Substitutions in a minibinder against a Clostridium Mov34/MPN/PAD-1 family protein

The target, a Mov34/MPN/PAD-1 family protein from Clostridium: MSITIDLENKKIKIEDSVINLMNSYKQVHEEDCEAGGILIGRENIDTGNVIIEYATEPCKKDKRERNYFHRKDKKHIEVYNNLYKKHNSIYAYIGEWHTHPEDYPTYSYIDINNWRRITRINSDKKKIYYHVIVGNKDLRIWEYNVKQIKRVY

The starting minibinder: QDEEDEELEEMMEAFMEDMEQELDRLEELYGESLDDDTRERLRRMVENAQRRVQAQYSFDDYDLSEQEEVIAEIFAEVLEDLREVAEEKLAQ

All structures and binding effects described here are computed, not measured.

The first variant is E47->H/N48->Q, in the binder's second helix, where E47 rests against target I45 and N48 hydrogen-bonds to the backbone of target S89. The pair is predicted to be strongly beneficial and is kept. H47 adds hydrogen bonds to target E43 and K127, while Q48 retains the backbone bond and reaches target Y84 and A92. Removing a negative charge near E43 and lengthening the amide may both help.

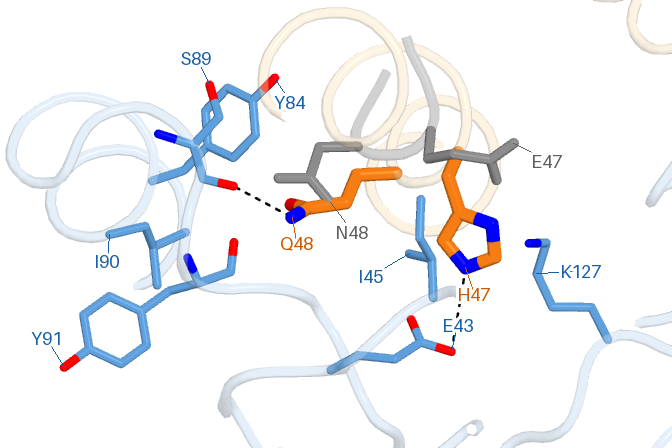
E47->H/N48->Q near target E43, I45, Y84 and K127, with old side chains gray, new ones orange and target residues blue. Here and below, any dashes link polar atoms that lie close in one sampled model; some don't hold up in repeat predictions, and the text doesn't count them.

Q48->W/A55->I replaces that glutamine and an alanine lying against target Y80 and Y93. It is predicted to be strongly deleterious. No reliable binding mode emerges, possibly because the larger side chains crowd the target's aromatic surface.

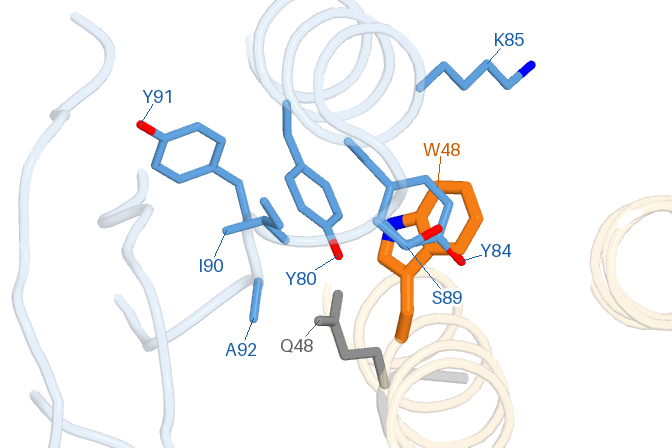
Q48->W, laid onto the earlier pose, beside target Y80, Y84 and S89.

In E9->N/E77->D, the first-helix glutamate contacts target I121 and pairs with K125, while the third-helix glutamate pairs with target K85. The predicted effect is strongly deleterious, leaving the binder's placement uncertain. Both replacements are shorter and one is uncharged, so the salt bridges may be lost.

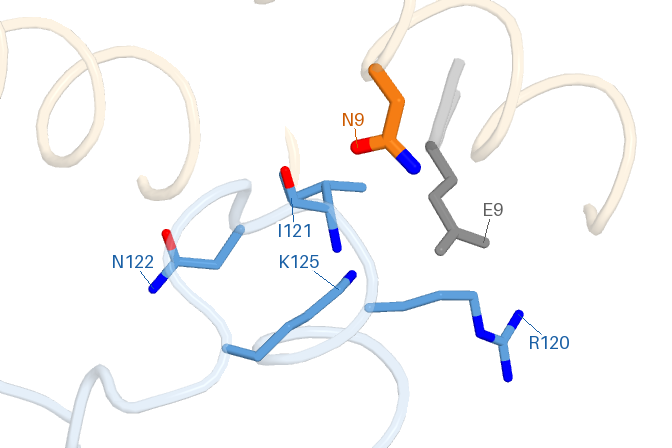
E9->N near target I121 and K125.

R52->L/D61->Q alters an arginine lying along target Y80 and Y84 and a loop aspartate that grazes target H70. This is predicted to be strongly deleterious, with no dependable complex. Leucine may cover the tyrosines less well, but the two effects cannot be separated.

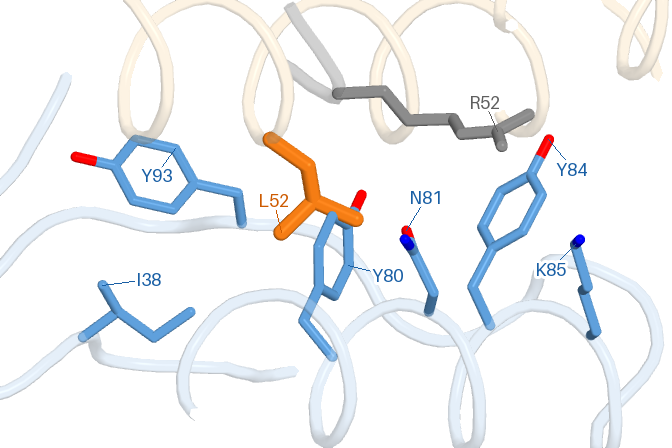
R52->L, laid onto the earlier pose, beside target Y80 and Y84.

Y57->F/D61->N changes the same aspartate and a second-helix tyrosine that hydrogen-bonds to target R117 and contacts I118 and I121. The prediction is strongly deleterious. No convincing placement is found, and the earlier contacts do not establish why.

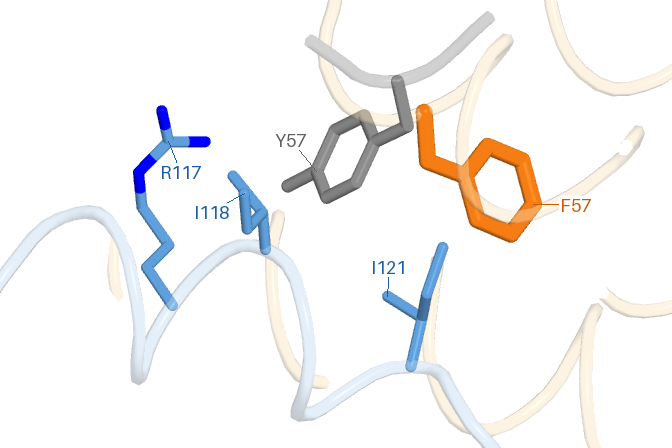
Y57->F, laid onto the earlier pose, near target R117, I118 and I121.

Y57->F/F59->V combines that tyrosine substitution with one in the following loop, where F59 touches target N114. Predicted to be beneficial, it becomes the best design so far. F57 bonds to target R117 through its backbone, and V59 settles against target K72, D73 and I77. The smaller valine may seat the loop better, with binder D60 and D61 now both engaging R117. Evidently F57 can be tolerated, which casts suspicion on D61->N in the preceding variant.

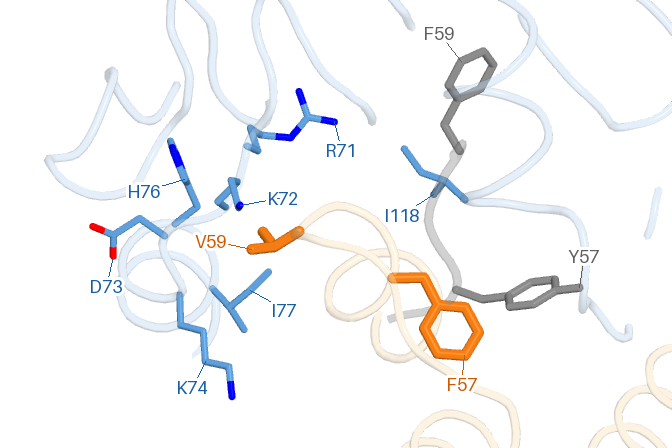
Y57->F/F59->V near target K72, D73, I77 and I118, with the old binder laid onto the new pose.

E17->K/Q50->P involves a glutamate without lasting target contact and a second-helix glutamine that hydrogen-bonds to target S123 and D124 and touches N122 and K127. The pair is predicted to be neutral and is not kept. K17 stays clear of the target, and P50 touches only target N122. New salt bridges, from binder D5 to target R117 and binder E9 to target R120, may offset the lost bonds.

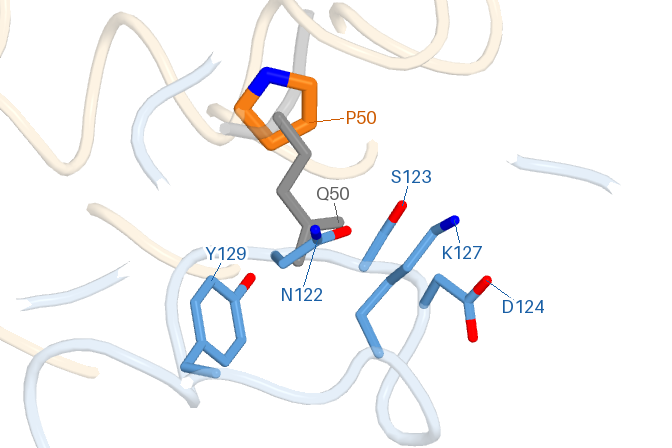
Q50->P beside target N122, S123, D124 and K127.

In E13->K/R41->W, the original residues lie against target S123 and N88, respectively. A strongly deleterious effect is predicted. K13 loses its contact, W41 only brushes N88, and binder R44 loses its bond to the N88 backbone. Tryptophan may suit this polar loop poorly, though the charge reversal could also contribute.

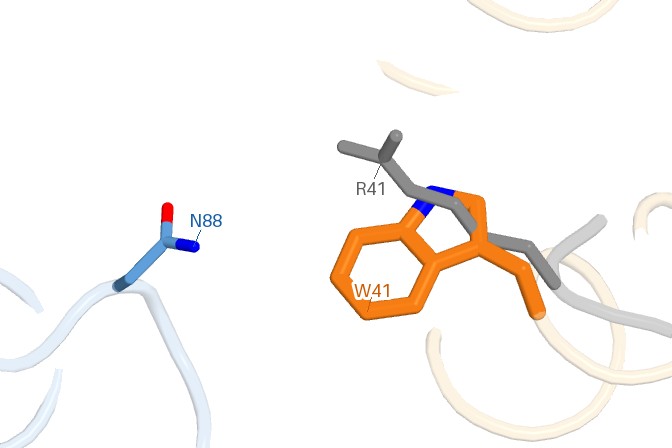
R41->W beside target N88, with the old binder laid onto the new pose.

L8->F/D60->N changes a first-helix leucine resting on target I121 and a loop aspartate whose backbone bonds to target R71 and R117. Together they are predicted to be strongly deleterious. F8 still meets I121, but N60 loses both bonds and binder M12 leaves target I121 and N122. The aspartate's charge may hold the loop against this basic patch, or the phenylalanine may displace M12.

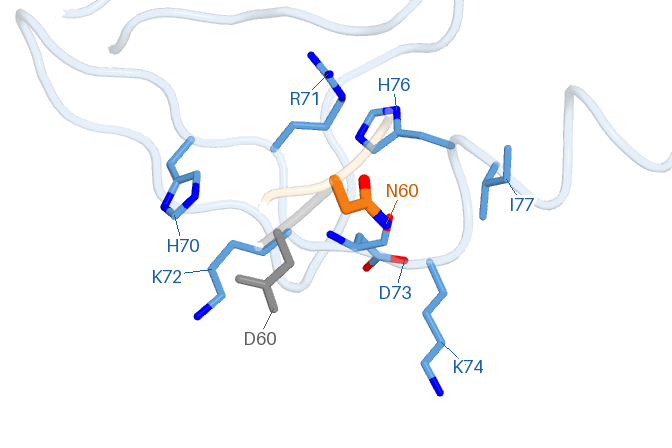
D60->N near target R71, K72 and K74.

F57->Y/S58->M restores the tyrosine, at a position bonded through its backbone to target R117, and replaces a serine that contacts target Y93 and I118 and bonds through its backbone to R71. The variant is predicted to be deleterious. Y57 adds contact with target I121, and M58 reaches target I38 but loses the R71 bond. The added bulk may disturb the backbone's fit.

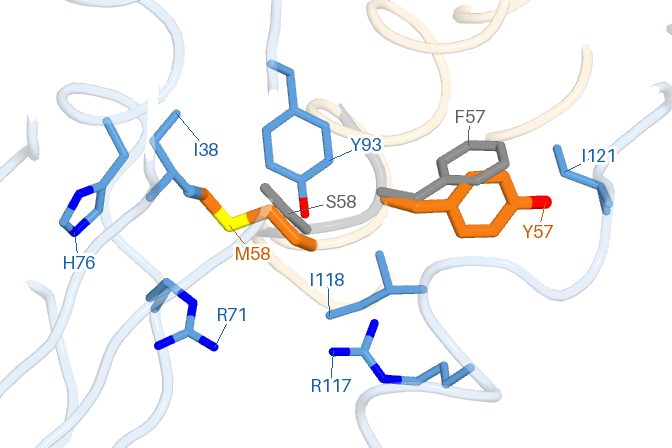
F57->Y/S58->M among target I38, R71, Y93, I118 and I121.

R41->W/D61->N removes the arginine beside target N88 and the aspartate now paired with target R117. The result is predicted to be strongly deleterious. W41 scarcely reaches N88, and N61 has no lasting contact. An amide cannot form the salt bridge, but both substitutions have appeared in other unfavorable pairs, so either could be responsible.

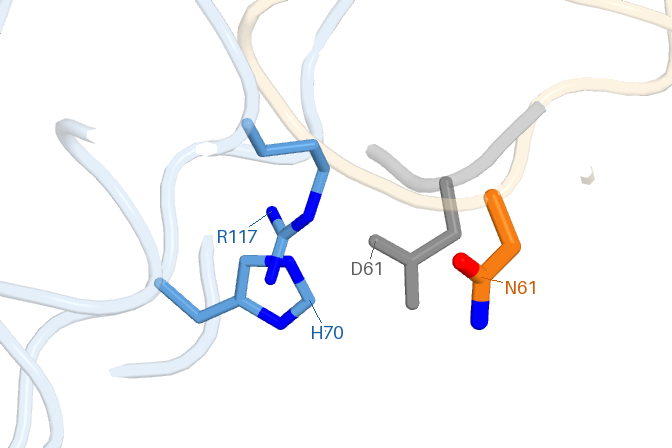
D61->N near target H70 and R117.

R41->I/A55->I places isoleucines at the positions facing target N88 and the target Y80 and Y93 pair. This is predicted to be deleterious. I41 loses touch with the target, while I55 keeps both tyrosines and adds target I38. Isoleucine can therefore be accommodated at 55, though binder M12 loses its contacts with target I121 to S123, suggesting a less favorable fit elsewhere.

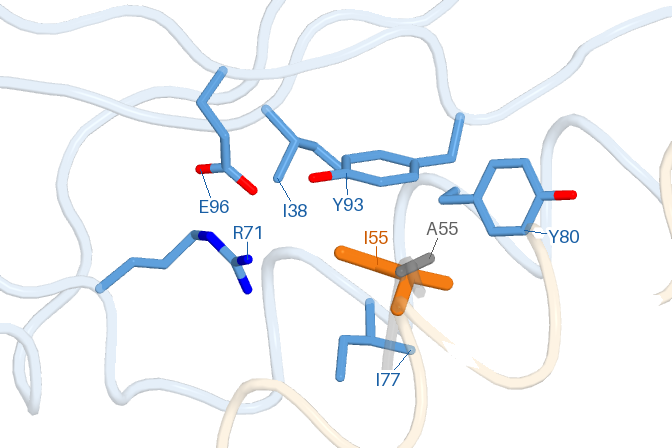
A55->I among target I38, Y80 and Y93.

D5->E/M16->T lies in the first helix, where D5 pairs with target R120 and touches I121, and M16 skims target S123. It is predicted to be strongly deleterious. E5 keeps the salt bridge but leaves I121, T16 remains marginal, and binder M12 loses target N122 and S123. These modest changes hardly explain the effect, although threonine may weaken the helix.

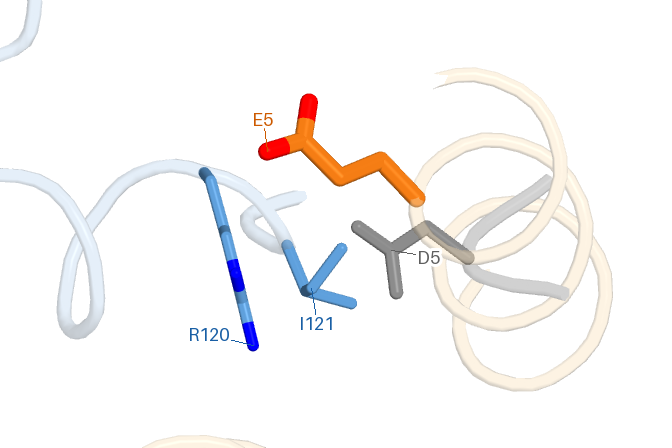
D5->E beside target R120 and I121, with the old binder laid onto the new pose.

H47->I/D61->Q replaces the histidine bonded to target E43 and K127 and the aspartate paired with target R117. The predicted outcome is strongly deleterious. The binder shifts, I47 retains only target I45, and Q61 moves to target K61, K72 and K74. Losing polar anchors at two separate sites probably lets the binder slip.

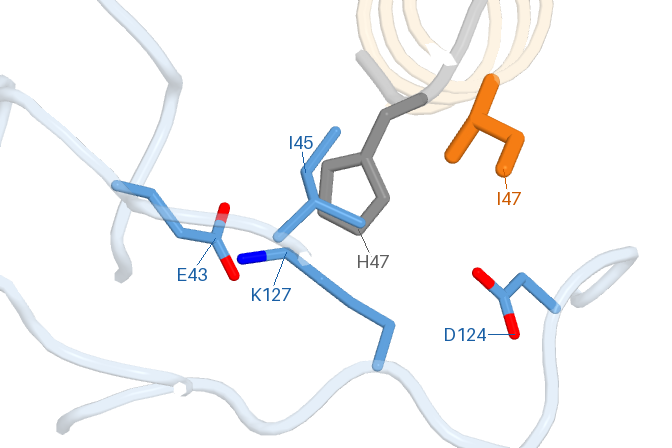
H47->I near target E43, I45 and K127.

E40->A/A55->K removes a second-helix glutamate close to the like-charged target D46 and changes the alanine against target Y80 and Y93. The combination is predicted to be strongly deleterious, and no trustworthy complex results. Burying a lysine in this largely hydrophobic site plausibly outweighs any relief of repulsion.

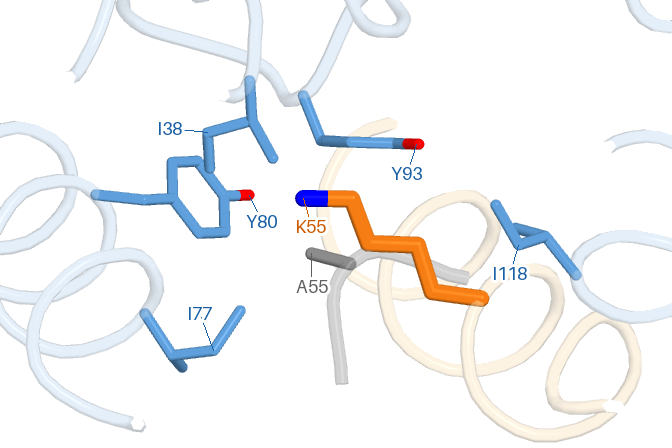
A55->K, laid onto the earlier pose, among target I38, Y80 and Y93.

D5->F/R43->W replaces two charged binder residues, which form salt bridges with target R120 and D46, respectively. Here the prediction is strongly deleterious. F5 lies against target R117, R120 and I121, and W43 against target I45, but both salt bridges vanish, as does that of binder D61. Aromatic contact appears to be a poor replacement for these charge pairs.

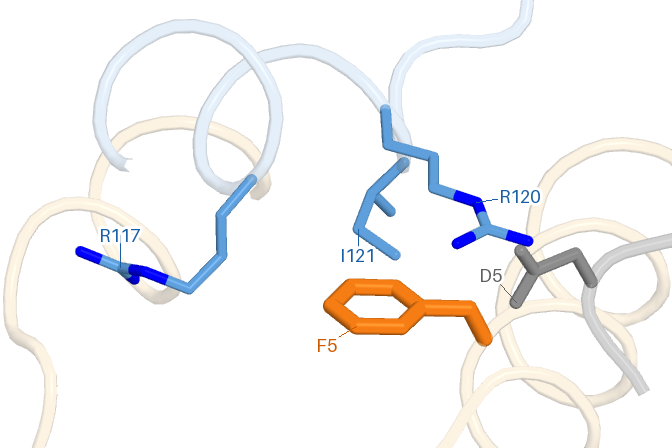
D5->F near target R117, R120 and I121.

R44->K/Q50->N alters a second-helix arginine that bonds to the backbone of target N88 and S89, and the glutamine bonded to target S123 and D124. The pair is predicted to be deleterious. K44 leaves its loop, whereas N50 keeps everything except the D124 bond. Since proline at 50 was tolerated, the likelier cause is the loss of arginine's ability to donate hydrogen bonds across neighboring carbonyls.

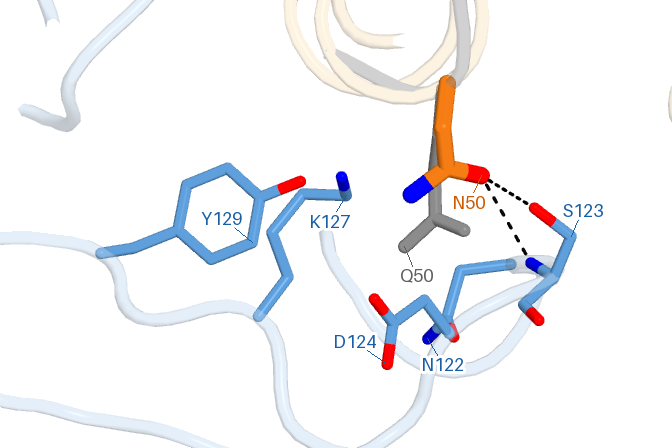
Q50->N beside target N122, S123, D124 and K127.

D61->F/E77->M changes the binder's acidic partners for target R117 and K85. It is predicted to be strongly deleterious. Neither new residue holds a target contact, which suggests that these sites need charge. Every variant altering D61 fares poorly, though always with a second substitution and sometimes before its salt bridge had formed, so the loop may also depend on it for shape.

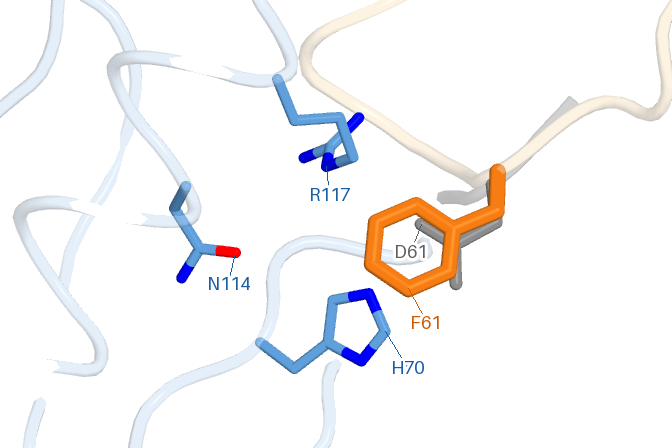
D61->F near target H70, N114 and R117.

The best design overall carries E47->H/N48->Q/Y57->F/F59->V. It is predicted to bind far better than the start, with a confidently modelled interface.

Its sequence: QDEEDEELEEMMEAFMEDMEQELDRLEELYGESLDDDTRERLRRMVHQAQRRVQAQFSVDDYDLSEQEEVIAEIFAEVLEDLREVAEEKLAQ

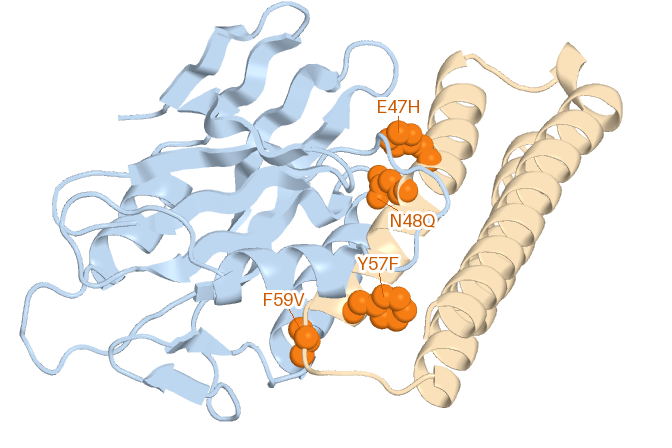
The final complex, with the target pale blue, the binder pale orange and side chains that differ from the start as orange spheres.

The predictions favor a binder whose second helix carries the interface, although paired substitutions leave individual contributions uncertain. Its polar residues include R44 at the backbone of target N88 and S89, H47 between target E43 and K127, and Q48 reaching target Y84 and S89. Binder R51 and Q54, never varied, lie on target Y93 and Y129, and R52 covers target Y80 and Y84. Small residues are favored at binder positions 55 and 58, followed by valine at 59 in combination with F57, whereas position 50 appears more tolerant.

Around this core, the predictions favor nonpolar L8 and M12 against target I121 and complementary charges: binder D5, E9, D61 and E77 for target R120, K125, R117 and K85, and binder R43 for target D46, with R41 and D60 also retained. They argue against neutralizing these residues, placing tryptophan at 41, 43 or 48, burying lysine at 55, or trading hydrogen bonds and salt bridges for hydrophobic bulk.